Q: What is the target?

A: The energy transducer TonB from Commensalibacter intestini, possibly a single domain of it. The binder is an antibody Fv. All structures and binding outcomes here come from computation, not measurement.

Q: Here is the target sequence: MRIERLILSQDGLILSLGGRPLNGISIEYPKAMIQAGKEGEVSLSCDIEETGVTSHCHITQSSGEKSFDAESLQYVRQAHYKPRLNHGVVEKEYARQYLFKFQKEQ
And here is the starting Fv: VH: EVQLVESGAEVVKPGASVKMSCKASGYTFTYYYMHWIKQTPGQGLEWIGAINTGNGETSYTQKFKVKATLTSDKSSSTAYMQLSSLTSEDSAVYFCARSGGNEQLPFYYWGQGTSVTVSS VL: DIVMTQSPASLTVSLGQRATISCRASKSVILDGFSEVHWYQQRPGQPPKLLIYLAEFLQSGVPARFNGSGSGTDFTLNIHPVEEEDAATYYCQHTLELPSTFGSGTKLEIK

Backbone model:
């Protein structure tokens, strides 16, 4: 599983596992967390429908901060991915795993 | 830039039908649900229904299941809503709105509204 | 259907003061630890604009003077300090299940 740098937020770095969405959405470092000087890590799971939309997204491990959790959840809920192919036929992908790590700018 | 541009105002007689459009640009049309919302002074905002523009599946509030028909055209990136058997109660502004890739998300982008006036 | 009850129907607030708008859901709207309630601003002649998602989180580009709070069934939108551009109608919405429904709206006037 490859770590990807999704988008450098205004005041920090966000690293992810789970794949880069096709639809150009962005994830931001929550302002409340910047102001509090906090870092965090969120684990999530989503299904990927045959259309490429996510479904049944939920947090599997909270960061302990609702702001990181909410930002990550909103991001994956808006994501569009290339659907899974099985011998050229699209099929639903179950329980794709996501990790988001919010780190302060170095 | 995401834009939703709706068709122009309609003045129609009771009993007629009207079909309005919502042309999308600035994103991949088939990746997102398109929603329709009715606005009246007395009722505020009412969710009519949504269409999955990728596969054509629709959902409706029960009140609107007979009144409204949602369709879309992938080639023109346009969603449509037809209202049938119009009465004065159908006079309203109708918005299209795009959620994220999931019906449970809020509406991030809205069209400018289509005004429908039903008068005899 | 889930009913969203919004109050007051209108209020007038002095420039620089606090506006408080309430919204109550007829049943809990929690999904996965978050309340599926969102707030919209609609200025005259314009479509609604998303302000707050999941009850308490600011949508990108929304000023920090907007604050959402609450969980489960009872929700509040606060605007402090109120500015002239905040004159609008505000709606809450749930997205827990279909059909999604809105509160009846609160018209905010600035004096």
């Amino acid at each position: 599983m490859r770590i990807e740098r999704l988008i450098l937020s205004q005041d920090g770095l966000i690293l992810s596992l789970g794949g880069r969405p096709l639809n150009g959405i962005s994830i931001e470092y929550p302002k409340a967390m910047i102001q509090a000087g906090k870092e965090g890590e969120v684990s999530l799971s989503c299904d990927i429908e045959e259309t490429g939309v996510t479904s049944h997204c939920h947090i599997t491990q909270s960061s302990g901060e609702k702001s990181f959790d909410a930002e990550s959840l909103q991001y994956v809920r808006q994501a569009h991915y290339k659907p899974r192919l099985n011998h050229g036929v699209v099929e639903k992908e179950y329980a794709r795993q996501y990790l988001f790590k919010f780190q302060k700018e170095q | 830039e995401v834009q939703l541009v709706e068709s122009g105002a309609e003045v129609v007689k009771p009993g007629a039908s009207v079909k309005m459009s919502c042309k999308a640009s600035g994103y991949t049309f088939t990746y997102y649900y398109m929603h329709w919302i009715k606005q009246t002074p007395g009722q505020g905002l009412e969710w009519i229904g949504a269409i999955n523009t990728g596969n054509g599946e629709t959902s409706y509030t029960q009140k609107f299941k007979v009144k409204a028909t949602l369709t879309s055209d992938k080639s023109s990136s346009t969603a449509y809503m037809q209202l049938s058997s119009l009465t004065s109660e159908d006079s309203a502004v109708y918005f299209c709105a795009r959620s994220g890739g999931n019906e449970q998300l809020p509406f991030y982008y809205w069209g400018q509204g289509t005004s429908v006036t039903v008068s005899s | 259907d889930i009913v969203m009850t919004q109050s007051p129907a209108s209020l007038t607030v002095s420039l620089g003061q606090r506006a408080t708008i309430s919204c109550r859901a007829s049943k809990s709207v929690i999904l996965d630890g978050f309340s599926e309630v969102h707030w919209y601003q609609q200025r005259p002649g314009q479509p609604p604009k998303l302000l707050i998602y999941l009850a308490e989180f600011l949508q990108s580009g929304v000023p920090a003077r907007f604050n959402g709070s609450g969980s489960g069934t009872d929700f509040t939108l606060n605007i402090h300090p109120v500015e002239e551009e905040d004159a609008a109608t505000y709606y809450c919405q749930h997205t827990l299940e279909l059909p999604s429904t809105f509160g009846s709206g609160t018209k905010l006037e600035i004096k």
Where does it sit?

A: Mainly along a target helix bearing K66, A70, L73, Q74, R77 and Q78, and against loop residues L22, N23 and H80. Each chain is numbered sequentially, not by an antibody scheme. Binder residues are marked heavy or light; all others are the target's. Each variant is compared with the parent sequence, the best design so far.

Q: What's the binding verdict on heavy Y31H with heavy G101Q?

A: Unfavorable: much weaker predicted binding. Heavy Y31, in CDR-H1, rests against L22, N23 and H80, while heavy G101, in CDR-H3, grazes V53, T54, R77 and Q78. The variant cannot be placed reliably. Histidine offers less surface and glutamine may crowd a tight spot, but either could be responsible.

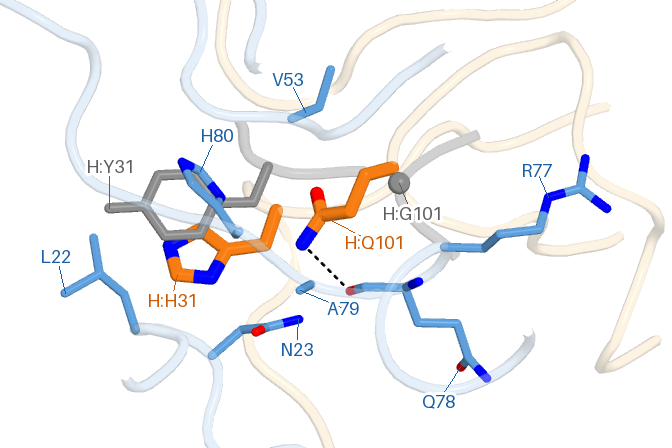
Heavy Y31H and G101Q near L22, N23, R77 and H80, with old side chains gray, new ones orange and target residues blue. Only one of the repeated predictions is pictured each time, with dashes for its possible hydrogen bonds; the text goes by what most predictions agree on, which may be fewer bonds.

Q: Does heavy L105Y weaken or strengthen the association with the target?

A: It is predicted to weaken it greatly. This CDR-H3 leucine lies against R77 and Q78. With tyrosine, no dependable binding arrangement emerges, suggesting the ring is too bulky here.

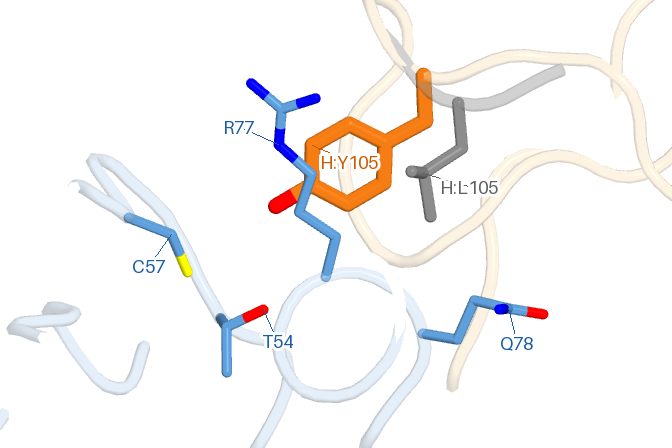
Heavy L105Y beside R77 and Q78.

Q: Does heavy T53P with heavy Y108K make a better binder?

A: No, a far worse one is predicted, with an uncertain placement. Heavy T53, in CDR-H2, has no lasting target contact, though proline could distort its loop. Heavy Y108, in CDR-H3, hydrogen bonds to Q74 and covers Q74 and Q78, a flat surface lysine cannot supply. The effects aren't separable.

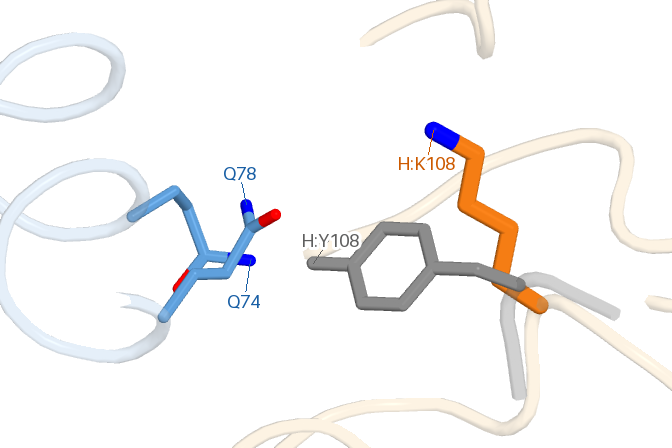
Heavy Y108K beside Q74 and Q78.

Q: What's the verdict on heavy Y31T with light D32Y?

A: Unfavorable: weaker predicted binding. Threonine may be too short to span L22, N23 and H80, and tyrosine adds bulk where light D32, in CDR-L1, meets H58. Without a trustworthy model of the complex, both explanations are guesses.

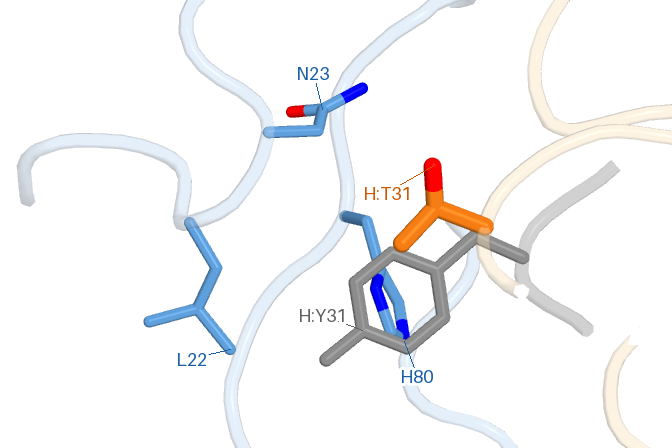
Heavy Y31T near L22, N23 and H80.

Q: Does heavy G54I with light F57S weaken or strengthen the association?

A: It strengthens it in the predictions, and both changes enter the parent sequence. In CDR-H2, glycine makes no consistent contact, whereas isoleucine reaches T51. In CDR-L2, the phenylalanine against K66, S67 and A70 gives way to a serine that only brushes A70, and light Y53 gains contact with A70. Added nonpolar contact or a closer fit to the helix could explain the gain.

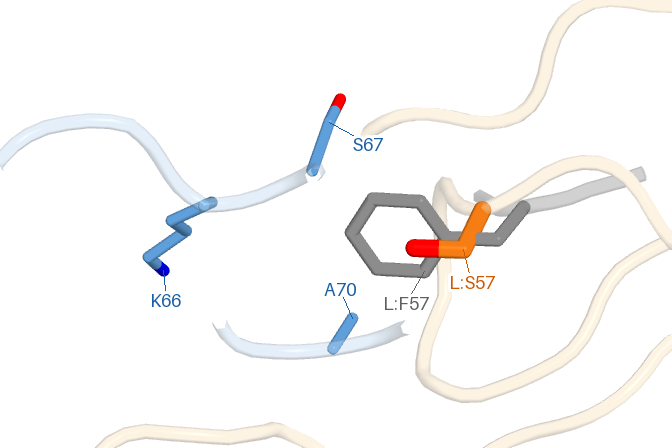
Light F57S near K66, S67 and A70.

Q: Does heavy Y31N with heavy G101V improve the binder?

A: No, predicted binding is much worse, and the position on the target is unresolved. Asparagine removes the ring against N23 and H80, while valine adds a branched side chain near V53, R77 and Q78. Lost surface and crowding are both plausible.

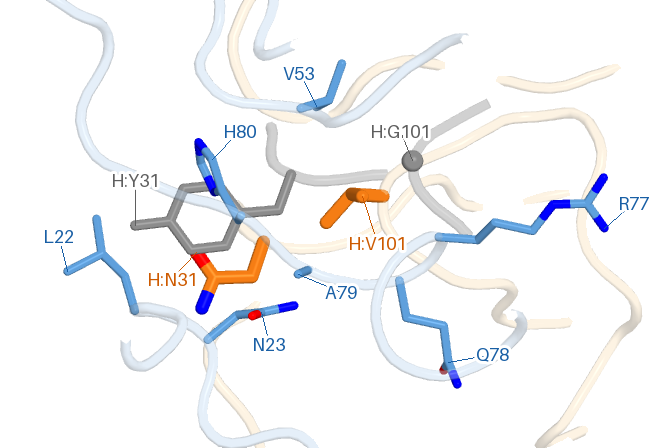
Heavy Y31N and G101V near N23, V53, R77, Q78 and H80.

Q: What's the binding verdict on light F34Y?

A: Unfavorable: far weaker predicted binding. This CDR-L1 phenylalanine nestles among I59, D69, A70 and L73. Tyrosine adds only a hydroxyl, yet no reliable complex results. The snug, largely nonpolar patch probably can't accommodate that polar group.

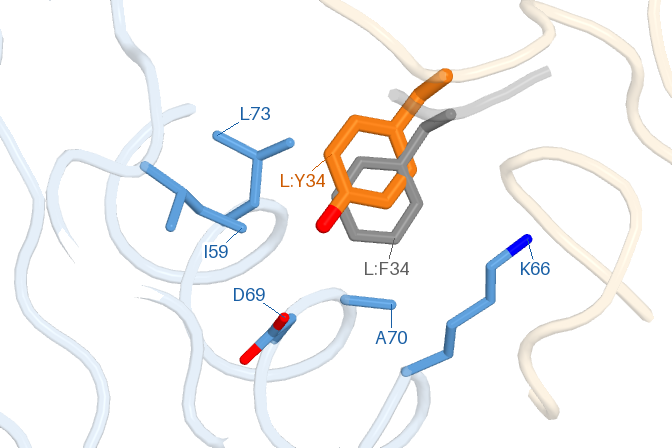
Light F34Y among I59, D69, A70 and L73.

Q: Does heavy L105T weaken or strengthen the association?

A: It is predicted to strengthen it greatly, and joins the parent sequence. Threonine touches R77 just as leucine does, but nearby heavy N102 now also leans on R77 and makes a backbone-to-backbone hydrogen bond with it. The smaller side chain may let CDR-H3 settle closer, which would fit the poor result with tyrosine.

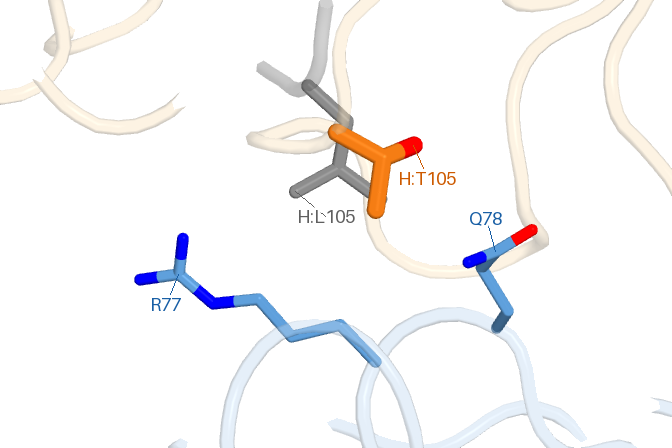
Heavy L105T beside R77 and Q78.

Q: Does light L31I with light D32G make a better binder?

A: No, a much worse one by prediction, with no convincing placement. Light L31 only skims R77, and light D32 contacts H58. Glycine removes that side chain and could loosen CDR-L1, while isoleucine's branching might reshape it. Neither is tested alone.

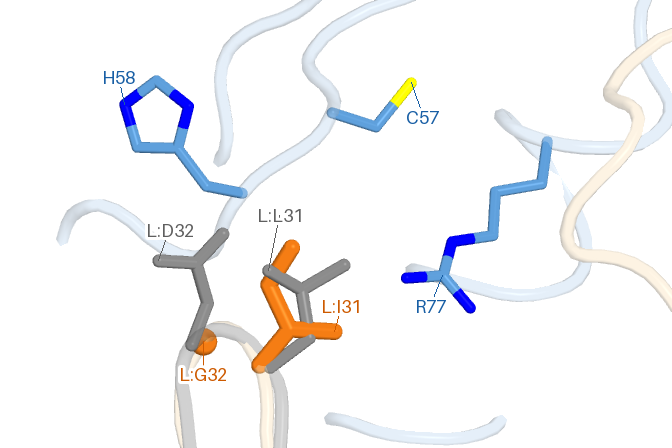
Light L31I and D32G near H58 and R77.

Q: What's the verdict on heavy Y108P?

A: Unfavorable: much weaker modelled binding. In the parent sequence, the tyrosine lies over Q74 and Q78 and hydrogen bonds to both. Proline keeps no lasting contact, and the backbone bond between heavy N102 and R77 disappears too, suggesting a disturbance across CDR-H3.

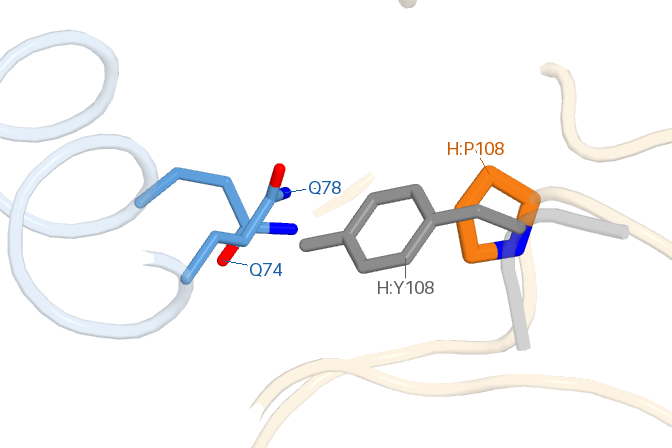
Heavy Y108P beside Q74 and Q78.

Q: Does heavy N102D with light F34Y weaken or strengthen the association?

A: It weakens it sharply in the predictions, leaving the arrangement uncertain. Aspartate puts a negative charge where heavy N102 meets R77, and tyrosine again brings a hydroxyl toward I59 and L73. Since light F34Y is very damaging alone, this says little about the aspartate.

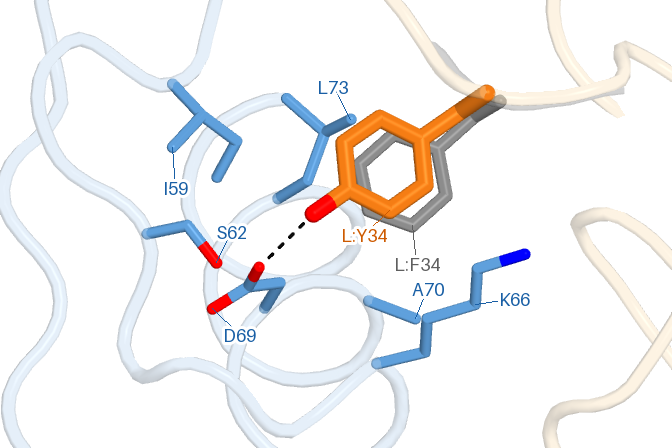
Light F34Y near I59, D69, A70 and L73.

Q: Does heavy Y31M with heavy Y108R improve the binder?

A: No, it is expected to bind far worse, and cannot be positioned with confidence. Flexible chains replace the rings against L22, N23 and H80 and against Q74 and Q78. Arginine also brings positive charge toward the helix carrying R77. Either change could account for the loss.

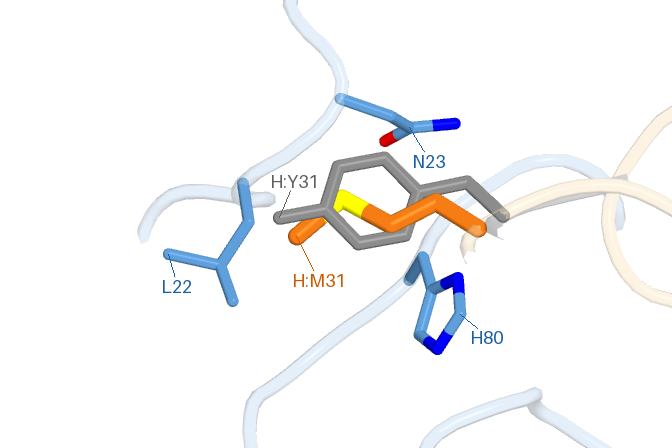
Heavy Y31M near L22, N23 and H80.

Q: What's the binding verdict on light E36D?

A: Unfavorable: much weaker predicted binding. This CDR-L1 glutamate forms a salt bridge with R77, and so does aspartate, so the contacts don't explain the drop. Perhaps the shorter chain strains the pairing.

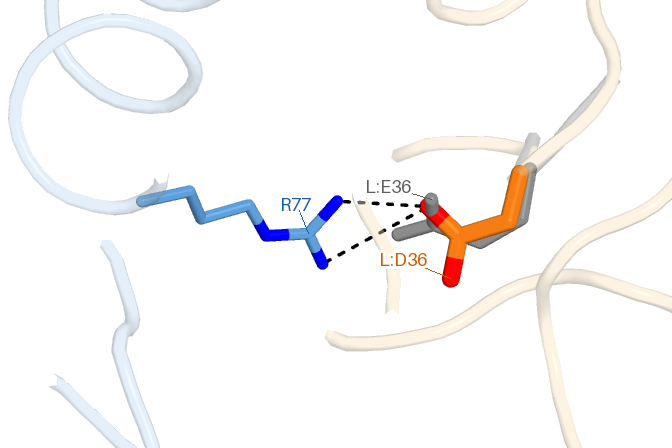
Light E36D beside R77.

Q: Does light L54F weaken or strengthen the association?

A: The prediction is a large weakening. This CDR-L2 leucine sits against A70, and phenylalanine yields no dependable complex. Alanine's small side chain allows a close approach to the helix, which a larger ring may obstruct.

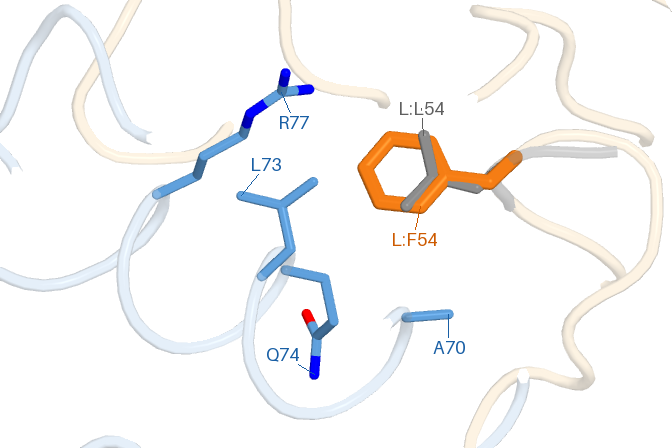
Light L54F near A70, L73 and Q74.

Q: Does heavy N52L with light Y53F make a better binder?

A: Yes, predicted binding improves, and both changes are kept. In CDR-H2, leucine presses against T51, which asparagine only grazes. In the light framework, phenylalanine retains the contacts with A70 and Q74 but gives up tyrosine's hydrogen bond to E71. That bond appears dispensable, and the added contact with T51 may help, though neither change is isolated.

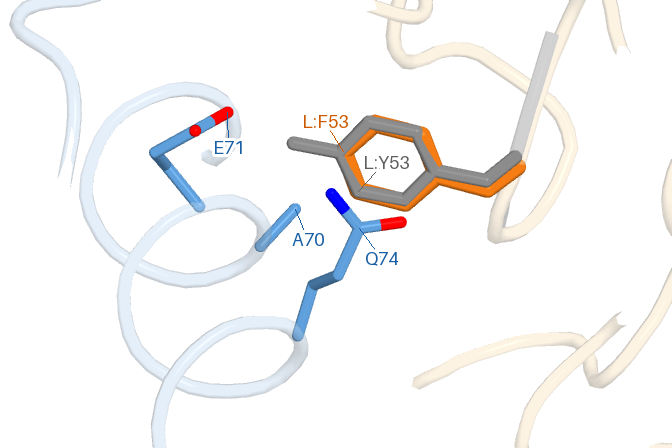
Light Y53F near A70, E71 and Q74.

Q: Which design is best overall?

A: The one carrying heavy N52L, G54I and L105T with light Y53F and F57S. It is predicted to bind far better than the start, with a confidently modelled interface.
Its sequence: VH: EVQLVESGAEVVKPGASVKMSCKASGYTFTYYYMHWIKQTPGQGLEWIGAILTINGETSYTQKFKVKATLTSDKSSSTAYMQLSSLTSEDSAVYFCARSGGNEQTPFYYWGQGTSVTVSS VL: DIVMTQSPASLTVSLGQRATISCRASKSVILDGFSEVHWYQQRPGQPPKLLIFLAESLQSGVPARFNGSGSGTDFTLNIHPVEEEDAATYYCQHTLELPSTFGSGTKLEIK

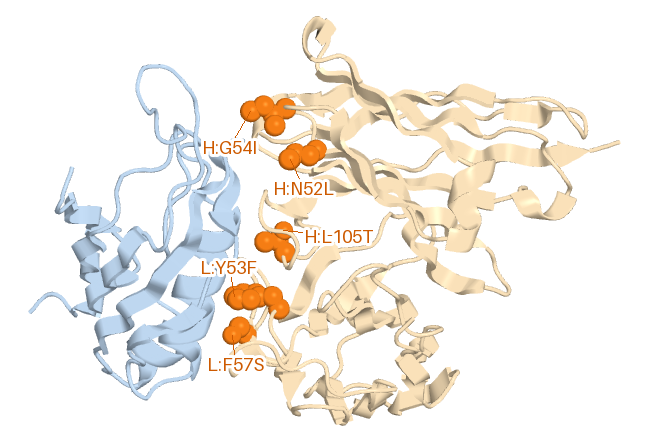
The final complex, with the target pale blue, the binder pale orange and side chains that differ from the start as orange spheres.

Q: What does this target want from a binder?

A: The predictions favor a close fit along its helix. Around R77, they favor glutamate at light 36 for the salt bridge and a small threonine at heavy 105, with heavy N102 bonding to the backbone. Q74 and Q78 suit tyrosine at heavy 108. The patch around I59, A70 and L73 suits phenylalanine at light 34, with leucine at light 54 against A70.

From paired changes, and so less certainly, they favor aliphatic side chains at heavy 52 and 54 against T51, phenylalanine at light 53 and serine at light 57. They also support keeping heavy Y31 against L22, N23 and H80, light D32 against H58, and glycine at heavy 101. Heavy Y32 hydrogen bonds to N23 but is never varied.

They argue against large rings at heavy 105 or light 54, a hydroxyl on the ring at light 34, a shorter acid at light 36, and proline at heavy 108.